Interviewer: We start with a 65-residue minibinder against the bacterial protein RlpA, a probable endolytic peptidoglycan transglycosylase.

The target sequence is: MLQRPSDIAAPIETPAQPTTKNTPATPAKLPQTGQASWYGAQHQGKQTASGTIYDQAGLTAAHPSLPFGSRVKVTNLANGKSVEVEITDRGPFAENRIIDLSQAAAKALDMIDSGTATVRLELPSGQ

The starting design is: QFNENMVNSALQHPDEVKGFYKYLKKQLKKAKSKKEKALVKRVMKKFKKEAKKLYPKLYKKYLKQ

A model of the two together, with the target as the first chain:
């Protein structure tokens, strides 16, 4: 019957005090915005960095640092379309890209013809 | 997890050849044990071999040191 998340509304204005670095903070920094591309067909069947076999029909992606098995919501900022992918591979290792998508993921984002898109990466809504 | 399969991922786009080589040199510098150094050197050797086949001009420019 009663559902009360926090209702704290006060603005945070306290002066910053130095805090200790005892807590290993969150090294994975989502959300992240940048350029995405997608795998060429010649990669079908090749082993990824996680040991899985790349399947162009799967909803997967390469990311340079997120743990393998991570689920990430990818939003194409040009059209607002989204897809959830699993990180199975490493890369891209280029300054101008943050993620490479499977063909199925790129198709879901309507970015096959463009080859690239500006995307936002974030945690999926279910956590 | 650093391993030899990363070479496949790194060679899917020719614009990654320079960046992955820079990444490998950084990993070699960070490696603390003989096992870690040997792994990085093995990945680097595979990367150069495959890059020479797929992108010989980029190999000559960035990797042939």

How does it sit on the target?

Designer: It has no reliably predicted placement. Every structure and outcome here comes from computation, with nothing measured at the bench. Each design is made from the best so far, which we call the template, and compared with it.

Interviewer: What does Q1D do, at the binder's N-terminus?

Designer: Gln1 has no contacts to describe without a settled pose. The design is predicted to bind much more tightly and becomes the template. Asp1 lies against target Phe68 and forms a salt bridge with target Arg90, a charge pairing that may help locate the binder.

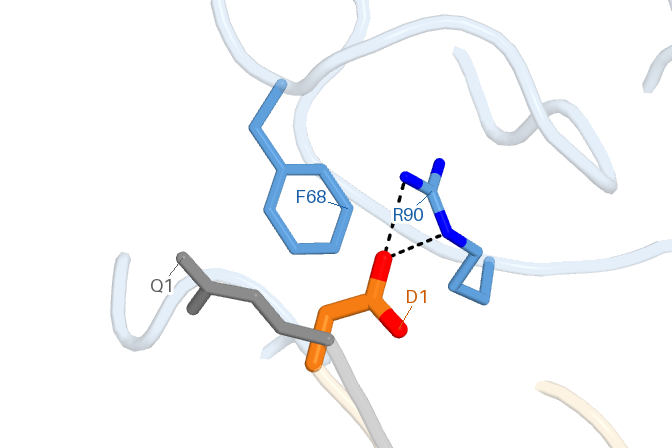
Q1D near target Phe68 and Arg90, with the old side chain in gray, the new one in orange and target residues in blue. Only one of the repeated predictions is pictured each time, with dashes for its possible hydrogen bonds; some don't hold up in repeat predictions, and the text doesn't count them.

Interviewer: And Q12D, in the first helix?

Designer: Binder Gln12 rests against target Tyr39 and His43, hydrogen bonding to His43 and the Gly40 backbone. With aspartate, predicted binding is much weaker. No dependable pose remains, perhaps because the shorter, charged side chain cannot maintain those bonds in this template.

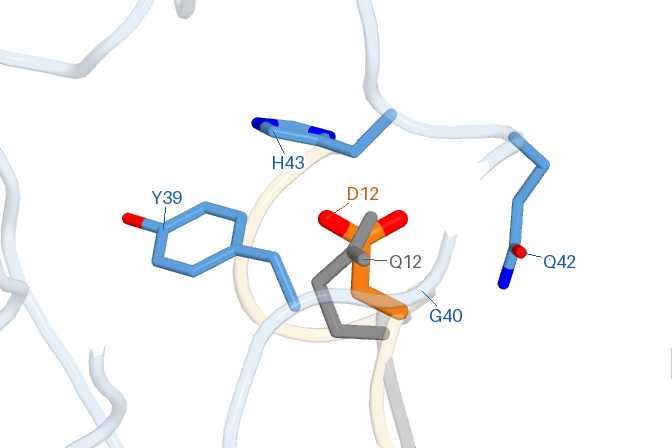
Q12D overlaid on the earlier pose, with target Tyr39, Gly40, Gln42 and His43.

Interviewer: What about K22Y with Y23E, in the second helix?

Designer: Binder Lys22 grazes target Glu95, and binder Tyr23 leans on target Phe93. This design is predicted to bind far more weakly, and its placement becomes uncertain. A carboxylate is probably a poor partner for the Phe93 ring, though either substitution could be responsible.

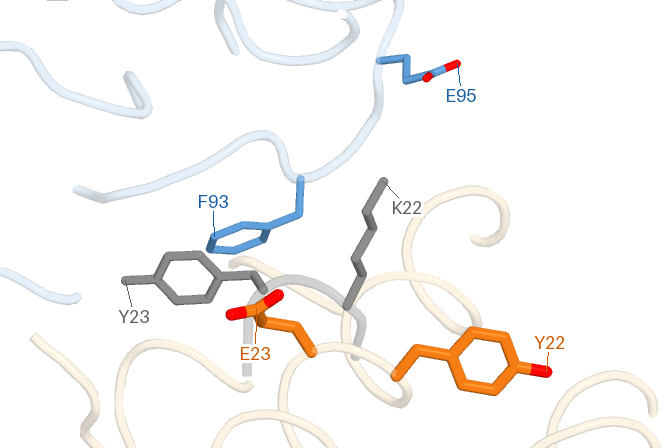
K22Y and Y23E with target Phe93 and Glu95.

Interviewer: How does M6V fare?

Designer: Met6, in the binder's first helix, lies against target Arg90 and Phe93. The prediction is much weaker binding, with no settled pose. Valine is shorter and less suited to helices, so it may lose reach and unsettle the backbone.

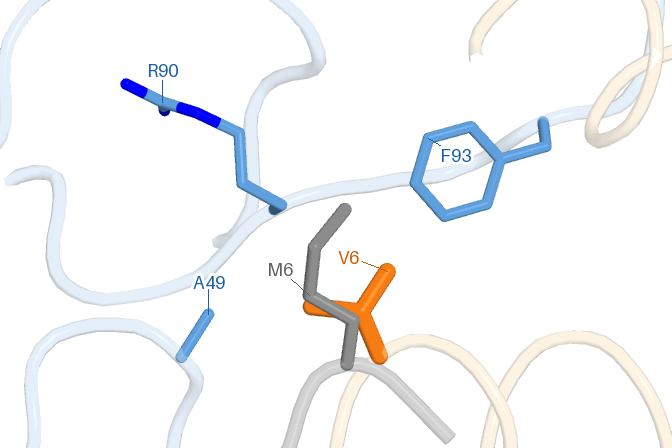
M6V with target Ala49, Arg90 and Phe93.

Interviewer: What happens with L54K, in the third helix?

Designer: Binder Leu54 has no consistent contact with the target. The design is predicted to bind much more weakly. Lys54 finds no partner either, but the pose moves, and binder Asn5 loses its contacts with target Gln47 and Thr48. The effect seems indirect, possibly through the binder's own packing.

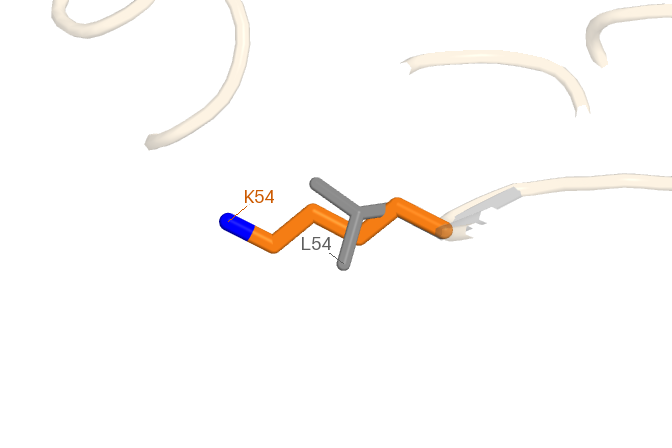
L54K, with the earlier binder overlaid on the new pose.

Interviewer: And D15H?

Designer: Asp15, in the binder's second helix, forms a salt bridge with target Arg97. Predicted binding weakens sharply. His15 makes no lasting target contact, which suggests that the charge pair matters in this template.

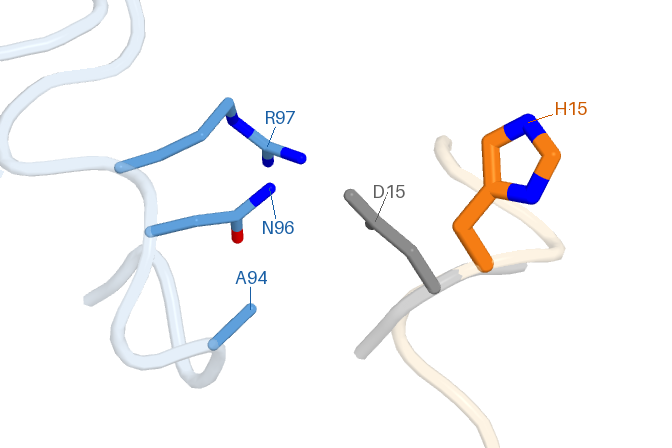
D15H with target Ala94, Asn96 and Arg97.

Interviewer: What comes of combining V7I and Q12G?

Designer: Binder Val7, in the first helix, has no regular target partner, while Gln12 meets target Tyr39, Gly40 and His43. Predicted binding is essentially unchanged, so neither substitution is kept. Ile7 stays off the target, and Gly12 only brushes target Gln42 and His43. Either the glutamine is dispensable or isoleucine offsets its loss.

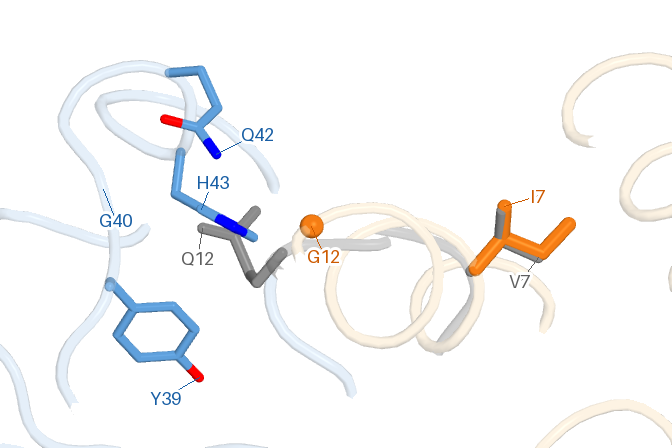
V7I and Q12G with target Tyr39, Gly40, Gln42 and His43.

Interviewer: What does A10R do?

Designer: Ala10, in the binder's first helix, sits against target Phe93. The design is predicted to bind more weakly. Arg10 touches target Gly91 and Phe93, bonds to the Arg90 backbone and forms a salt bridge with Asp100, while binder Asp15 gains contact with target Ala94. However, Arg10 lies near the positive target Arg97, and binder Ser9 loses its own bond to the Arg90 backbone. Those costs may outweigh the gains.

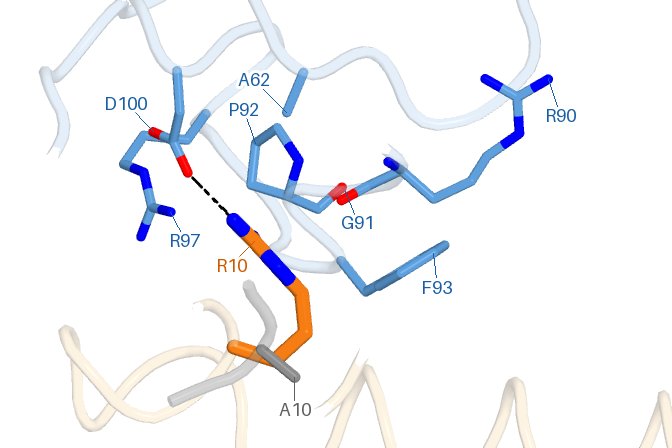
A10R with target Arg90, Gly91, Phe93, Arg97 and Asp100.

Interviewer: How about Q12R with D15E?

Designer: Binder Gln12 lies against target Tyr39 and His43, and binder Asp15 pairs with target Arg97. Weaker binding is predicted. Glu15 keeps the salt bridge, and Arg12 keeps the packing while adding salt bridges to target Asp89 and Asp100 and a bond to the Arg90 backbone. Binder Ser9 again loses its bond there, and binder Asn5 stops packing against target Thr48. The long arginine may displace useful contacts, although its effect is not isolated.

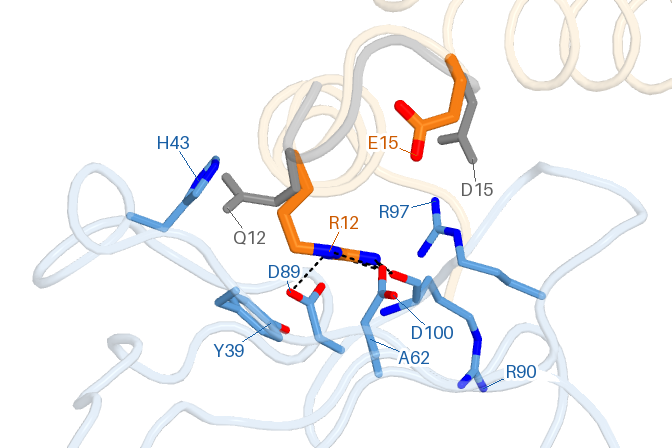
Q12R and D15E with target Tyr39, His43, Asp89, Arg90, Arg97 and Asp100.

Interviewer: And M6Y with E16D?

Designer: Binder Met6 touches target Arg90 and Phe93. Glu16, in the second helix, lies against target Pro92, Phe93 and Arg97, bonds to the Phe93 backbone and pairs with Arg97, close to the negative Asp100. This design is predicted to bind much more tightly, and both substitutions enter the template.

Tyr6 keeps methionine's partners and adds target Ala49. Asp16 retains the Pro92 and Phe93 contacts and the salt bridge, remains near Asp100, and adds a bond to the target's Ala94 backbone. Binder Asp15 gives up its salt bridge. A broader ring and a shorter acid may both fit better, but their shares cannot be separated.

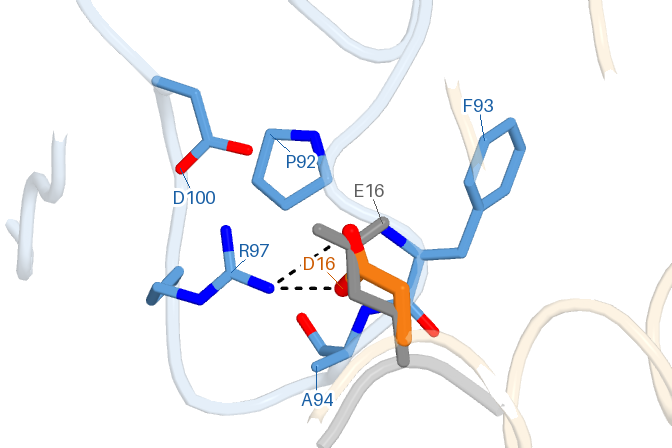
E16D with target Pro92, Phe93, Ala94, Arg97 and Asp100.

Interviewer: What follows from A10S?

Designer: Binder Ala10 still rests on target Phe93. With serine, the design is predicted to bind more weakly. Ser10 hardly reaches that residue, and binder Asp16 loses its packing against target Pro92 and Phe93. Binder Gln12 also trades a hydrogen bond to target Asp100 for one to His43. Together with the arginine result, this suggests a spot suited to something small and nonpolar.

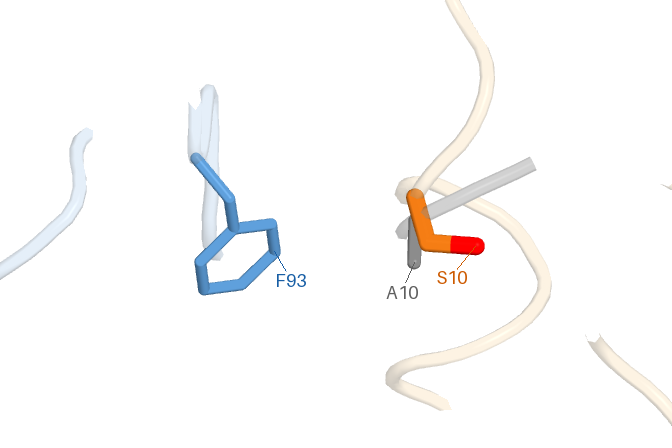
A10S with target Phe93.

Interviewer: What about N8F, D16E and F20L together?

Designer: Asn8, in the binder's first helix, touches target Lys46 and bonds to the Gln47 backbone. Binder Asp16 holds the target loop around Phe93, and binder Phe20 meets Phe93 too. Predicted binding is far weaker, with no reliable pose. Losing a polar bond, lengthening the acid and removing an aromatic partner could each contribute.

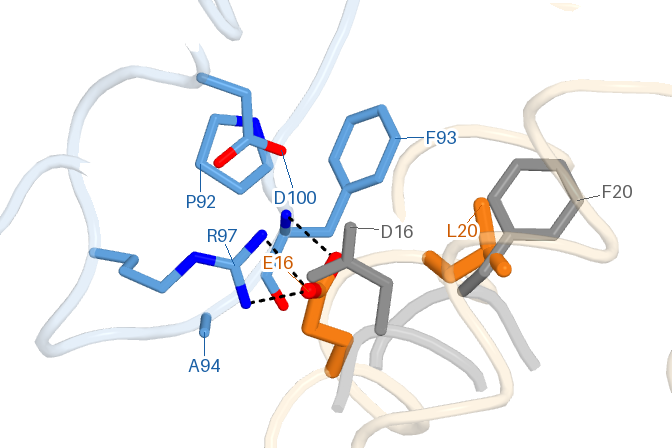
D16E and F20L with target Pro92, Phe93, Ala94, Arg97 and Asp100.

Interviewer: And N8Y alone?

Designer: It replaces the same asparagine beside target Lys46 and Gln47. The design is predicted to bind more weakly. Tyr8 only skims target His43 and Gln47, and binder Gln12 loses its bond to target Asp100. The bulky ring apparently cannot reproduce the small amide's fit against the backbone.

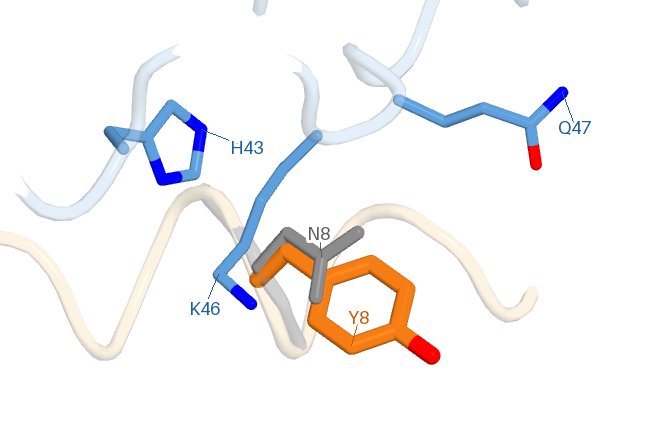
N8Y with target His43, Lys46 and Gln47.

Interviewer: What does V7I do by itself?

Designer: Binder Val7 has no persistent target contact. Tighter binding is predicted, and Ile7 joins the template. It has no such contact either, so the interface does not explain the gain. Isoleucine may support the helix or its internal packing better.

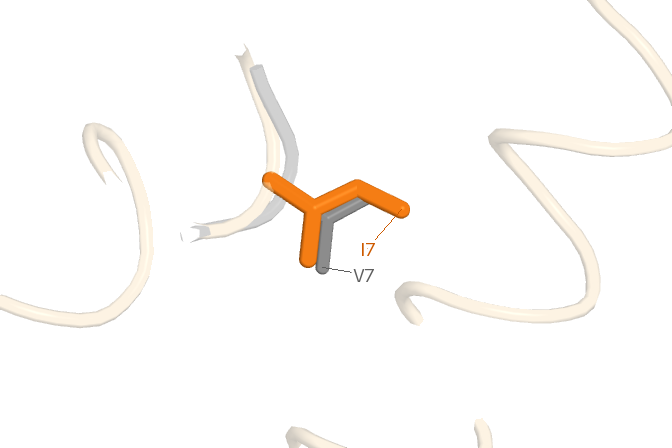
V7I, with the earlier binder overlaid on the new pose.

Interviewer: How does N8M with P14V fare?

Designer: Binder Asn8 bonds to the target's Gln47 backbone, and Pro14, opening the second helix, grazes target Asp7. The design is predicted to bind much more weakly. Met8 touches target Tyr39, His43, Lys46 and Thr48 without that bond, and Val14 has no regular partner. The binder shifts, bringing its His13 against target Ser37 and costing Asp16 its packing against target Pro92 and Phe93. Either substitution might cause that rearrangement.

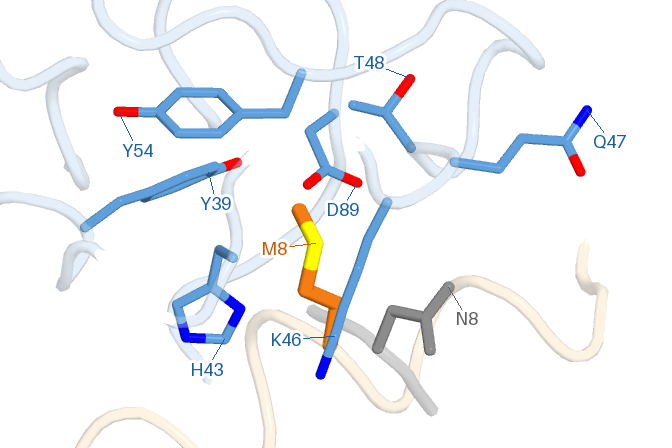
N8M with target Tyr39, His43, Lys46, Gln47 and Thr48.

Interviewer: And Y23I?

Designer: Binder Tyr23 leans on target Phe93. Predicted binding becomes far weaker. Ile23 still reaches Phe93, but the pose changes. Hydrophobic contact alone seems insufficient, and the aromatic ring's shape or length may help position the binder.

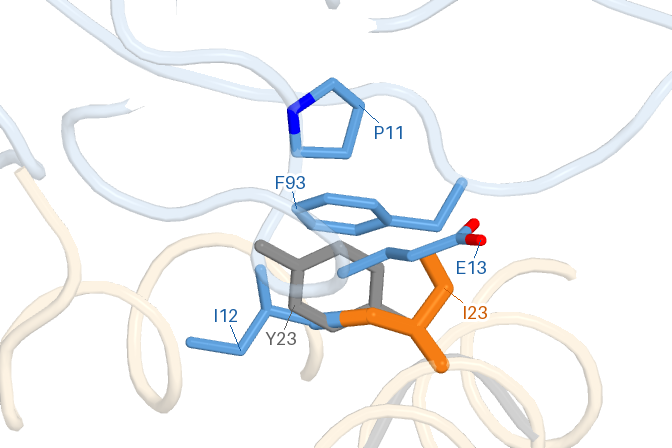
Y23I, with the earlier binder overlaid on the new pose, beside target Pro11, Ile12, Glu13 and Phe93.

Interviewer: What happens with D1N?

Designer: In this template, binder Asp1 no longer contacts the target consistently. The design is predicted to bind about as tightly, so Asp1 stays. Asn1 is similarly unengaged, suggesting that the early salt bridge is no longer needed.

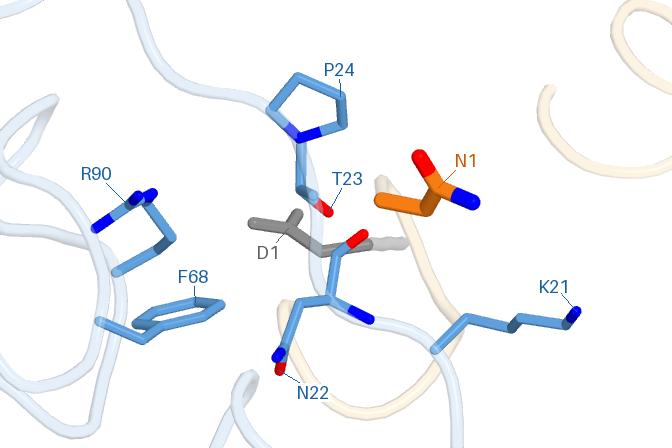
D1N with target Lys21, Asn22, Thr23, Pro24, Phe68 and Arg90.

Interviewer: What about H13Y, P14L and L58M?

Designer: Binder His13, between the first two helices, rests against target Arg97. Binder Pro14 and Leu58, the latter in the fourth helix, lightly touch target Asp7 and Pro11, respectively. Much weaker binding is predicted. Tyr13 keeps its partner, but Leu14 and Met58 do not, and Asp16 again loses its packing against target Pro92 and Phe93. Both designs replacing Pro14 share that loss, so proline may position the second helix, though neither isolates it.

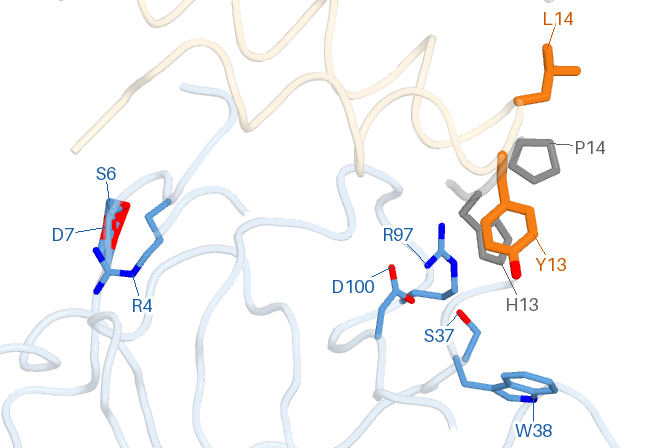
H13Y and P14L with target Arg4, Asp7, Ser37, Arg97 and Asp100.

Interviewer: And Q12D with K37R and L54K?

Designer: Binder Gln12 now hydrogen bonds to target Arg4 and Asp100 and lies against Tyr39 and His43. Lys37 and Leu54, in the binder's third helix, have no regular target partners. The design is predicted to bind more tightly and becomes the template.

Asp12 keeps the packing and a bond from its own backbone to target Arg4, while gaining a salt bridge with Arg4 and a bond to the target's Gly40 backbone. Arg37 stays unengaged, and Lys54 brushes target Gln42. Q12D and L54K each greatly weaken predicted binding in the earlier template, so context matters. Having Arg4 within reach may now favor the acid, but no single substitution can take the credit.

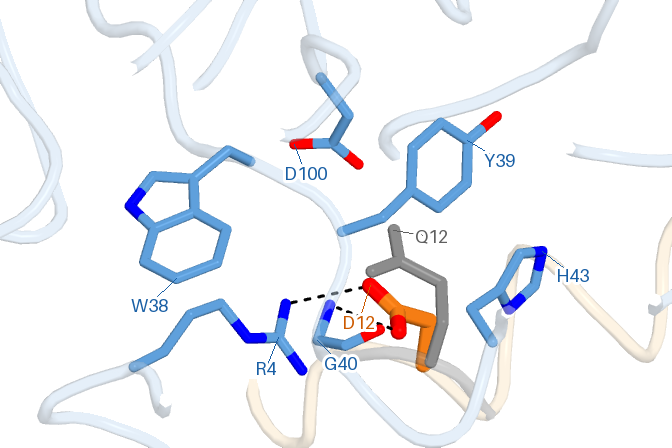
Q12D with target Arg4, Tyr39, Gly40, His43 and Asp100.

Interviewer: Which design is best overall?

Designer: That one, carrying Q1D, M6Y, V7I, Q12D, E16D, K37R and L54K. It has a confidently modelled interface and is predicted to bind far more tightly than the start.

Its sequence is: DFNENYINSALDHPDDVKGFYKYLKKQLKKAKSKKERALVKRVMKKFKKEAKKKYPKLYKKYLKQ

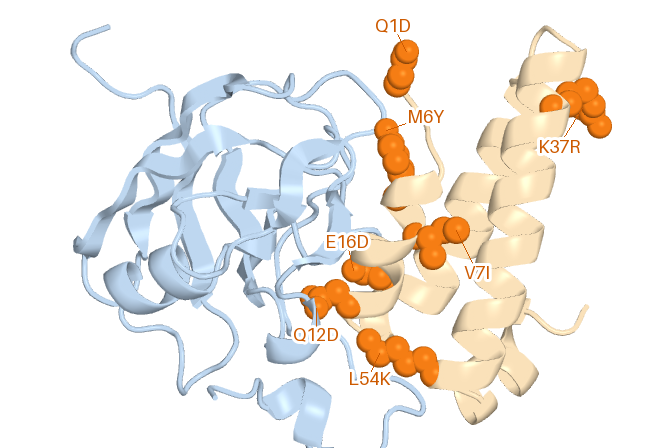
The final complex, with the target in pale blue, the binder in pale orange and side chains that differ from the start as orange spheres.

Interviewer: What does this target want from a binder?

Designer: The predictions favor surrounding target Phe93 with aromatic side chains at binder positions 6, 20 and 23 and a small, nonpolar alanine at 10. A short acid at 16 bonds to that loop's backbone and pairs with target Arg97. The preferences at 10 and 23 rest on single substitutions, while Tyr6, Asp16 and Phe20 draw support from combined changes.

Along the target stretch from Lys46 to Ala49, the modelled interface uses small amides, binder Asn3, Asn5 and Asn8, to bond to the backbone. Binder Ser9 does likewise at target Arg90. An acid at binder position 12 appears suitable when target Arg4 is within reach, and proline at 14 seems worth keeping. Farther out, binder Tyr55 and Tyr62 meet target Pro11 and Glu13, though their importance is untested.

The predictions argue against valine at 6, bulky replacements at 8, polar or long side chains at 10, and losing the ring at 23. They also disfavor extra contacts that come at the expense of Ser9's hydrogen bond or Asp16's fit against the target loop.